# A minibinder against a DUF4760 domain-containing protein from Algibacter

The surface this binder covers is made of two loops and the helices beside them. One loop runs through a proline and a threonine into a helix bearing both polar and hydrophobic side chains, and the other presents a tyrosine. The target is a DUF4760 domain-containing protein from Algibacter, possibly a single domain of it, and the binder has 65 residues in three helices.

Target sequence: MGTYWLITAIILGAIFTYLNNQKKFVDSFYKNLTDEQLYKETIIILNKILALHDKNSDFIYSGLEDYDDLKQTISVYKESLIKYNFETILKLRSDFAPTGLFQELSIQNEWTEAYTELVDKFNIIYNTIEERLKNYS

Starting binder: YDIDPVFDRKSSAFKKFIKKNPSKESKLKFIKNTFIRLIFAILRYPDKEAIILLIRFFFFFKKFL

Computed backbone of the complex, before any changes:
Amino acid sequence: MGTYWLITAIILGAIFTYLNNQKKFVDSFYKNLTDEQLYKETIIILNKILALHDKNSDFIYSGLEDYDDLKQTISVYKESLIKYNFETILKLRSDFAPTGLFQELSIQNEWTEAYTELVDKFNIIYNTIEERLKNYS
Amino acid sequence: YDIDPVFDRKSSAFKKFIKKNPSKESKLKFIKNTFIRLIFAILRYPDKEAIILLIRFFFFFKKFL
Repeated sequence: MGTYWLITAIILGAIFTYLNNQKKFVDSFYKNLTDEQLYKETIIILNKILALHDKNSDFIYSGLEDYDDLKQTISVYKESLIKYNFETILKLRSDFAPTGLFQELSIQNEWTEAYTELVDKFNIIYNTIEERLKNYS
Repeated sequence: YDIDPVFDRKSSAFKKFIKKNPSKESKLKFIKNTFIRLIFAILRYPDKEAIILLIRFFFFFKKFL
């Protein structure tokens, strides 16, 4: 086994450890946010999704008519999230589900890499809000 | 996740889609894409909501074939 094999293994091990630590940090960051901040983070995710589209985007499999329909859908979600409406969080969970609205949009409009980051963030937000709601009872 | 909103939104999207794109080829492409998404979800990890959705969509799409 050459010196390059050992060095390569050490580098790959360091990269893996670094990536795991970043995931732990991101999870901890969201778990320390207030409910207000969690809902604001969700609004930020929605704004990023809207920014990935325009009038020329493809909506054929989503059930949306056009870009204006997407804008209206997101606007309604944001208005209810400002009021801490958990039912909207549940609707968004369905939009991030397999075959859901945001998964289909990401594939049709070629932003699947961004989708994986956004769905991971949303899942952490959802789990945090849901866990807190259980503890309030 | 709740399967009812996912099923309702996708079935509604399909009904709108076939009104605008009445060809058999377009209809089968929509159905294929739906099942591909669900099969990949099941293969990545046991997702019982995806399994239930797959069964529900099978019986739903059957009505249009």

Every structure and outcome here comes from computational prediction, and real binding may differ. Each mutant is compared with the parent sequence, meaning the best design up to that point. Swaps always refer to binder residues.

## The N-terminus and helix 1

After Y1L, the interface is predicted to be less stable. The binder's Y1, in the N-terminal loop, lies against target R93, A97 and P98, whereas the leucine mutant cannot be placed reliably on the target. A flat ring probably covers this patch better than a shorter, branched side chain. Y1 stays.

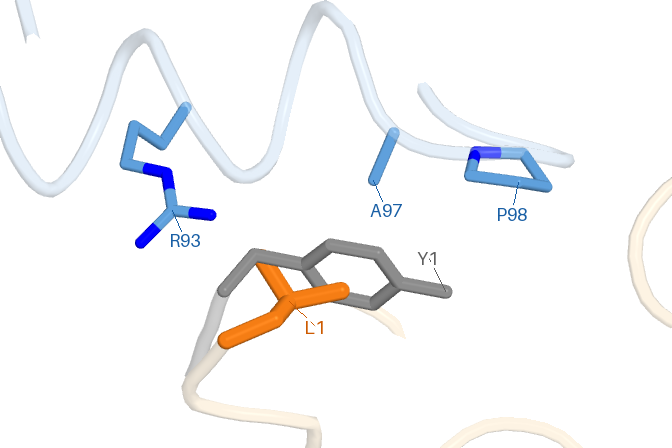
Y1L beside target R93, A97 and P98, with the old side chain in gray, the new one in orange and the target's residues in blue. Throughout, dashed lines are the polar contacts of just the one model drawn; the text follows the consensus of the predictions, so the two can differ.

I'd call P5T/K10N/A41R a heavy loss for predicted binding, and it is dropped. In the parent sequence, P5 of helix 1 grazes target S94, K10 hydrogen-bonds to target T99 and pairs with E104, and A41 of helix 2 rests on target P98. The mutant has no dependable pose. Asparagine cannot form the salt bridge and arginine may crowd the proline, but the swaps cannot be judged separately.

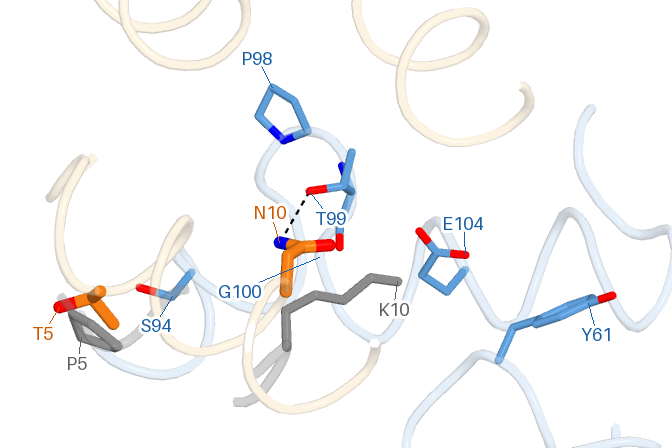
K10N and P5T, with target Y61, S94, P98, T99, G100 and E104.

With P5E, the binder is expected to hold the target about as well as before. Glutamate packs against target S94 and hydrogen-bonds to it, as proline's side chain cannot. The binder's K10 and N33 gain contacts, while its R9 and R37 stop packing on target L101 and E104, respectively. These changes may cancel, and P5 is kept.

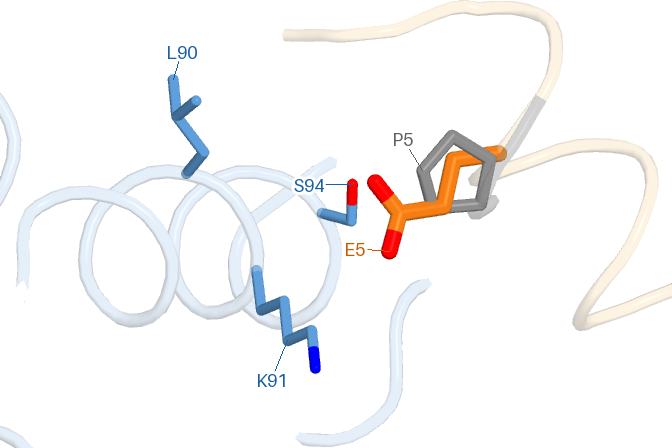
P5E, with target L90, K91 and S94.

## The helices along the threonine loop

The modelled interface after D8N/R9Y/R37Q is more stable, and this becomes the parent sequence. Position 8 has no lasting target contact either way. In helix 1, R9 hydrogen-bonds to target Y77, pairs with D95 and touches L101. Tyrosine trades the polar links for a hydrogen bond to the target's S62 backbone and packs on S62, G100 and L101, bridging the two loops.

In helix 2, Q37 gives up arginine's salt bridge to target E104 but hydrogen-bonds to that residue and to the T99 backbone, packing on T99, Q103 and I107. Elsewhere, the binder's K10 and T34 gain contacts with target T99, and its R44 pairs with target D120. A closer fit around the loop seems to outweigh the lost charge pairs, though no single swap can take the credit.

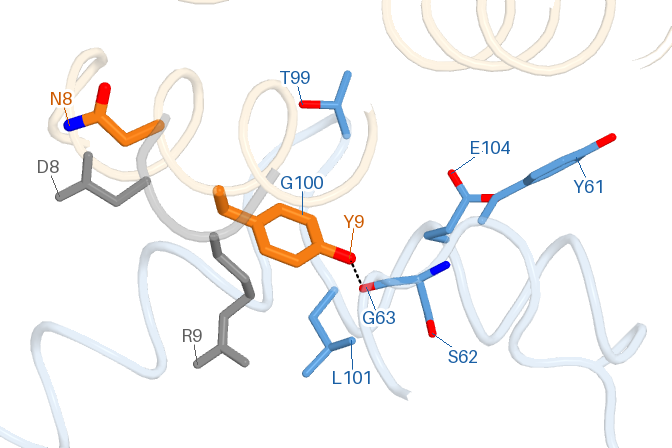
R9Y and D8N, with target Y61, S62, G63, T99, G100, L101 and E104.

K20L/S26A/T34E I'd count as a major setback for modelled binding, and it is discarded. The binder's K20, in helix 1, pairs with target E65, while in helix 2 S26 brushes target Y61 and T34 packs on target T99. No convincing complex emerges for the mutant. Leucine removes a charge pair and glutamate puts negative charge near target E104, and either could contribute.

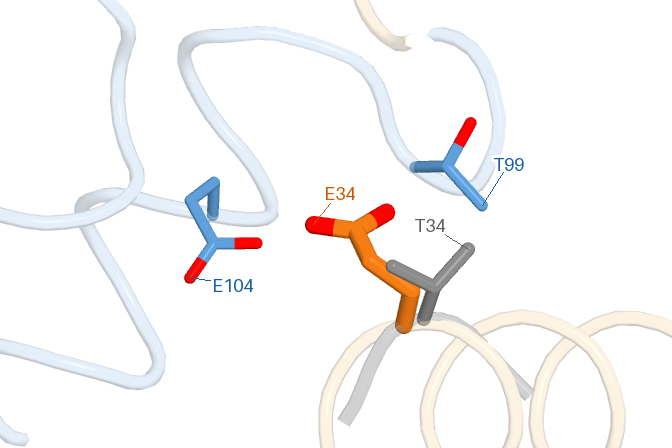
T34E laid onto the earlier design's pose, with target T99 and E104.

As for K10S/Q37S/Y45K, predicted binding is far weaker and the parent sequence stands. The binder's K10 and Q37 both engage target T99 and E104, and its Y45, in the loop after helix 2, hydrogen-bonds to target D120. The mutant's placement is uncertain. Serines are probably too short to reach the same partners, although the lysine's share is unknown.

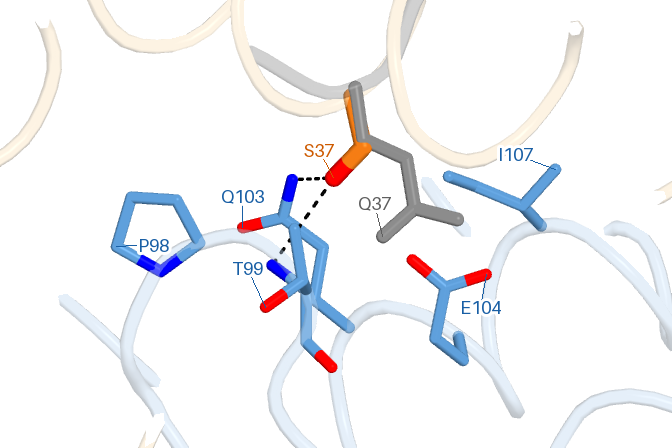
Q37S, with target P98, T99, Q103, E104 and I107.

## The proline patch and the tyrosine loop

The computed interface after Y1R is less stable. Arginine still packs on target R93 and A97, but it loses tyrosine's contact with P98 and brings its positive charge close to R93. Repulsion may add to the cost of losing the ring, which leucine also lacks. Y1 stays again.

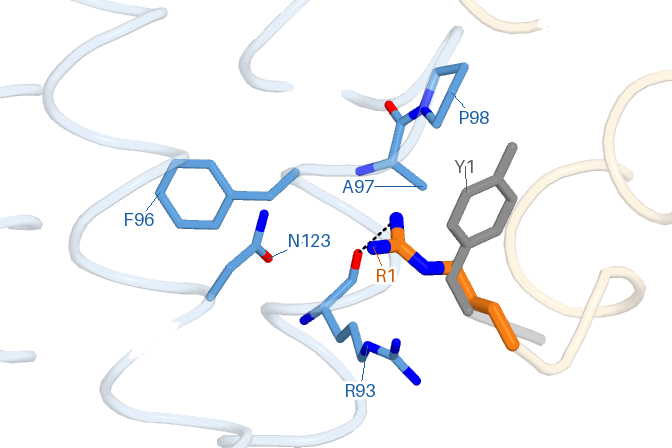
Y1R, with target R93, F96, A97, P98 and N123.

I'd call A13Y a loss for predicted binding. This helix 1 alanine only skims target Y61, S62 and G63, whereas tyrosine packs on Y61 and G63 and hydrogen-bonds to the I60 backbone. However, the binder's Y9 stops packing on target S62 and G100, and its K10 loses the bond to the target's T99 backbone. The bulky ring appears to gain its contacts at its neighbours' expense, so alanine remains.

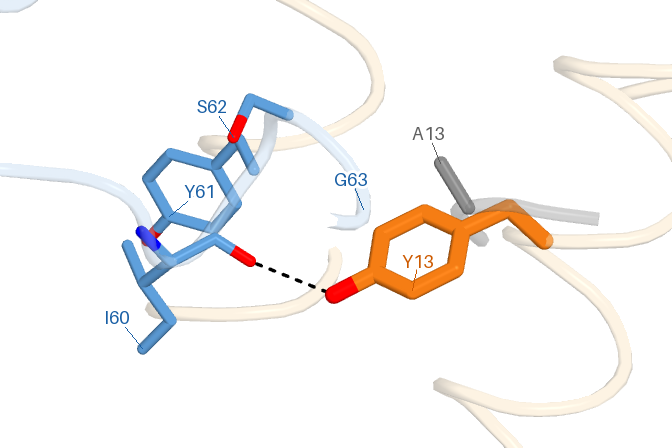
A13Y, with target I60, Y61, S62 and G63.

## Helix 3 and the surroundings of target T99

With F57Y, the binder is predicted to hold the target more tightly. Phenylalanine in helix 3 hardly reaches target T99, while tyrosine packs against it and forms a hydrogen bond. The added hydroxyl plausibly suits threonine, which offers a hydroxyl of its own beside a methyl group. Y57 joins the parent sequence.

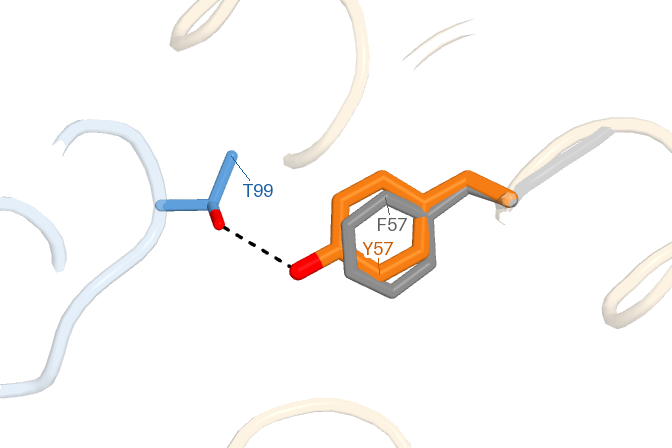
F57Y, with target T99.

After F59K, the modelled interface is about as stable as before. Neither side chain at this helix 3 position keeps contact with the target, which fits the indifference to so large a chemical change. A hydrogen bond from the binder's Y45 to target D120 reappears without evident benefit. The swap is not carried forward.

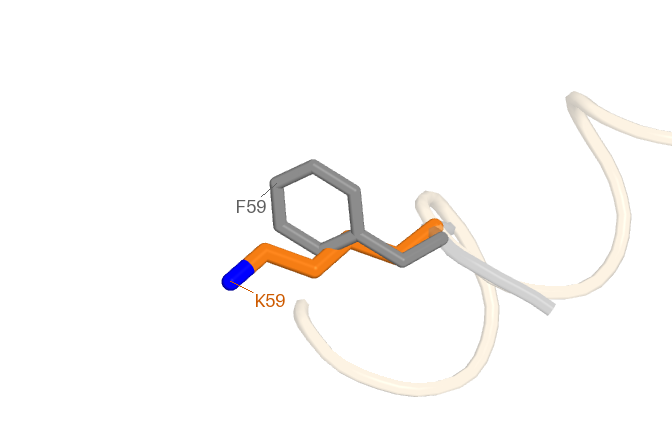
F59K, with no target residue close enough to be drawn.

K10R goes down as a loss for predicted binding. Arginine preserves the salt bridge to target E104 and the packing on T99, but not lysine's hydrogen bond to the T99 backbone, although the binder's Q37 regains one there. Charge alone seems insufficient, and lysine's compact tip may fit better between loop and glutamate. K10 is retained.

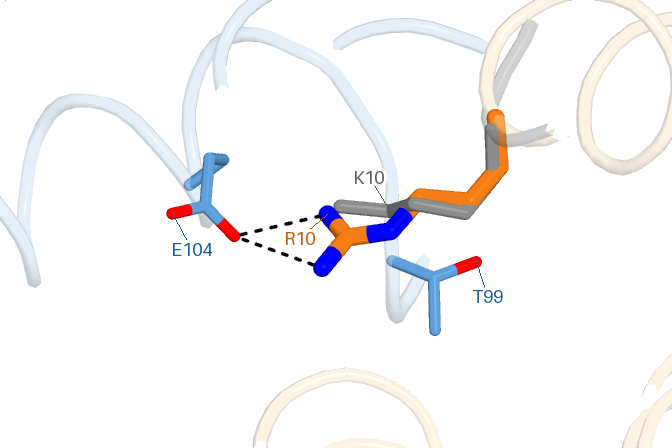
K10R, with target T99 and E104.

## Helix 2 and the start of helix 3

For F40D, the prediction is tighter binding, and the swap enters the parent sequence. Phenylalanine at this helix 2 position has no persistent target contact, and aspartate only grazes target Q103. Nearby, the binder's Q37 gains a backbone hydrogen bond with Q103 and packs on target E104. Removing the ring may let the helix settle, but the contacts explain the gain only weakly.

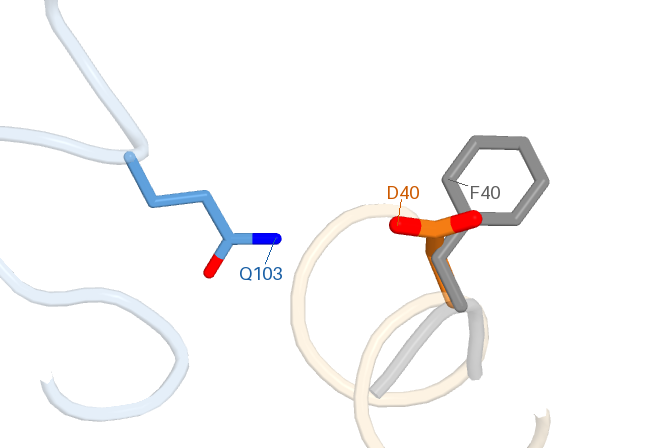
F40D, with target Q103.

The interface after L38I is computed to be about as stable as before. Both isomers pack from helix 2 onto target T99. The binder's T34 loses its contact with T99 and Q37 loses the contacts it has just gained, so these look dispensable here. Leucine is kept.

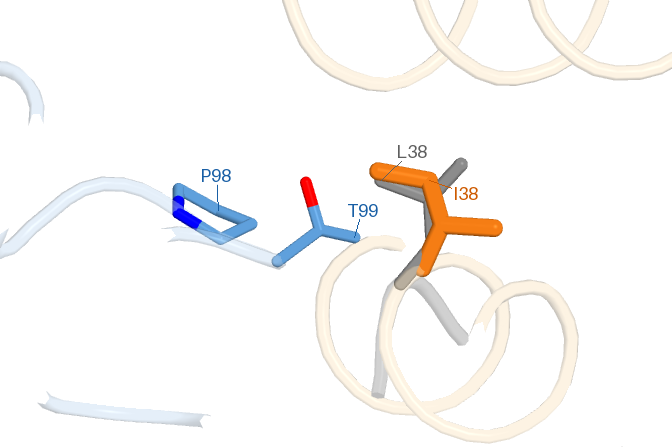
L38I, with target P98 and T99.

I'd call A50L a severe loss for predicted binding, and it is set aside. Alanine in helix 3 makes no steady contact with the target, yet the mutant has no trustworthy pose. The contacts do not explain this. Leucine might disturb the binder's own packing or crowd the approach to target P98.

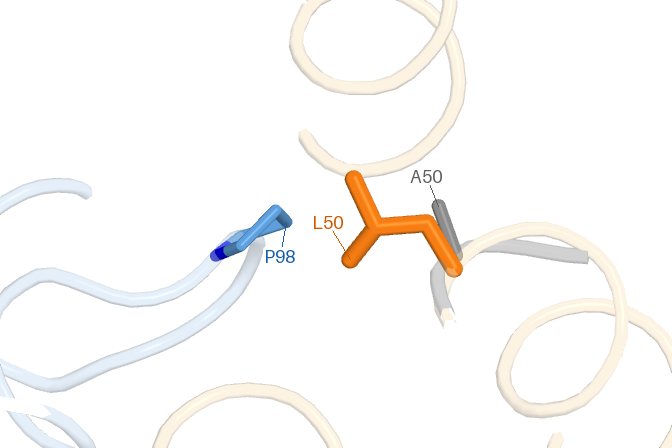
A50L laid onto the earlier design's pose, with target P98.

With Y1F/Q37R/Y57L, binding is expected to be much looser. F1 keeps target A97 and P98 but loses R93. R37 restores a salt bridge to target E104 and still packs on E104 and I107, but leaves T99 and Q103. L57 no longer holds target T99, and the binder's T34 loses it too, though K10 gains a hydrogen bond there. Thinner coverage of T99 is a plausible cause, but the blame cannot be divided, and none of the swaps is kept.

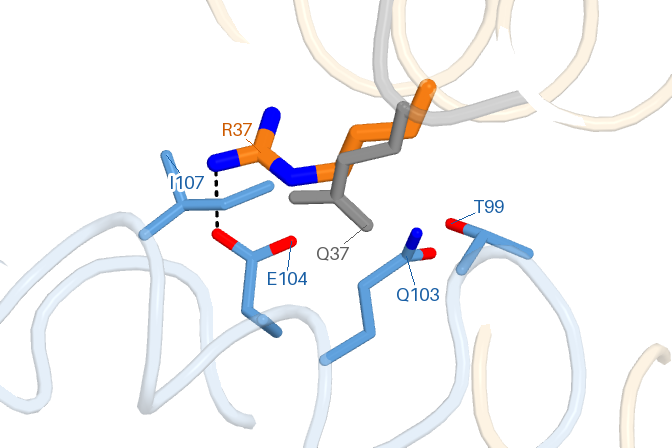
Q37R, with target T99, Q103, E104 and I107.

After L38S, the predicted interface is less stable. Serine scarcely reaches target T99, where leucine packs. The binder's T34 and Q37 lose the same contacts as in the neutral isoleucine mutant, which points to missing hydrophobic bulk at position 38 as the likelier cause. L38 stays.

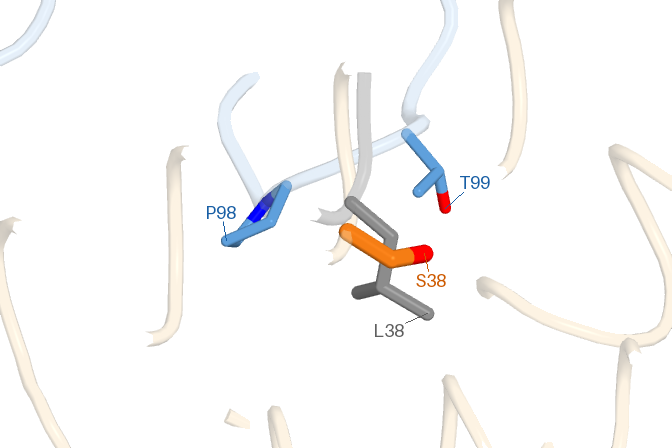
L38S, with target P98 and T99.

I'd score Y45T as a loss for modelled binding. In the parent sequence this loop tyrosine now only brushes target D120, and threonine makes no lasting contact. The binder's K20 loses its salt bridge to target E65, and Q37 exchanges some contact with target Q103 and E104 for a bond to the T99 backbone. Such scattered changes suggest an indirect effect on how the binder sits. Y45 is retained.

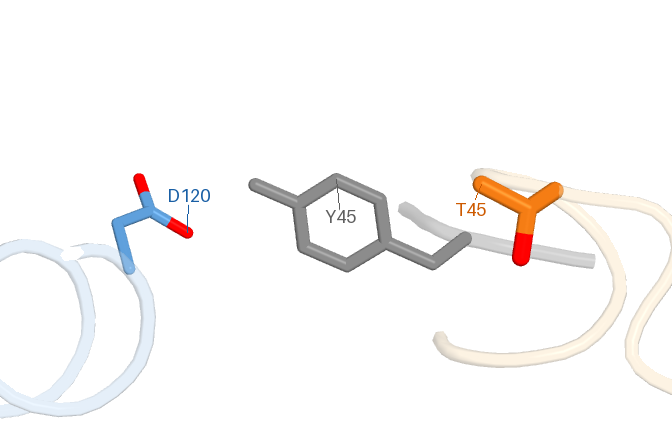
Y45T, with target D120.

## What this target wants from a binder

The best design carries D8N/R9Y/R37Q/F40D/F57Y. It is predicted to bind far better than the starting binder, with a confidently modelled interface.

Final binder: YDIDPVFNYKSSAFKKFIKKNPSKESKLKFIKNTFIQLIDAILRYPDKEAIILLIRYFFFFKKFL

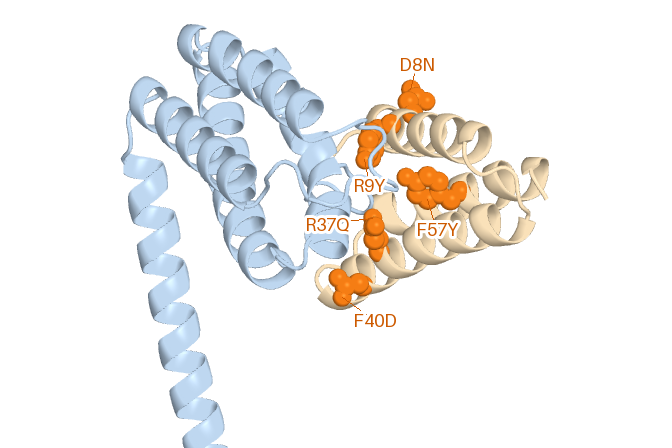
The whole final complex, with the target in pale blue, the binder in pale orange and the side chains that differ from the start as orange spheres.

The predictions favor a binder that surrounds target T99 and the nearby E104. On the binder, that means lysine at 10 for the backbone hydrogen bond and salt bridge, leucine or isoleucine at 38 for packing, and tyrosine at 57 for both packing and a hydrogen bond. Glutamine at 37 and tyrosine at 9, which spans the two loops, belong to the favored arrangement, though their benefit is seen only in a combined mutant.

Around this centre, the predictions favor the binder's Y1 over target R93, A97 and P98, along with aspartate over phenylalanine at 40 and tyrosine over threonine at 45. The modelled interface also rests on contacts never tested singly: the binder's V6 on target S94, F17 and F30 on Y61, K20 with E65, N33 with Y61, E104 and Q108, T34 on T99, and A41 on P98.

The changes to avoid, on these predictions, are leucine or arginine at binder position 1, arginine at 10, serine at 38, and bulky replacements for the alanines at 13 and 50. Extra contacts are not enough in themselves, and the favored side chains are those that fit around the threonine loop without displacing their neighbours.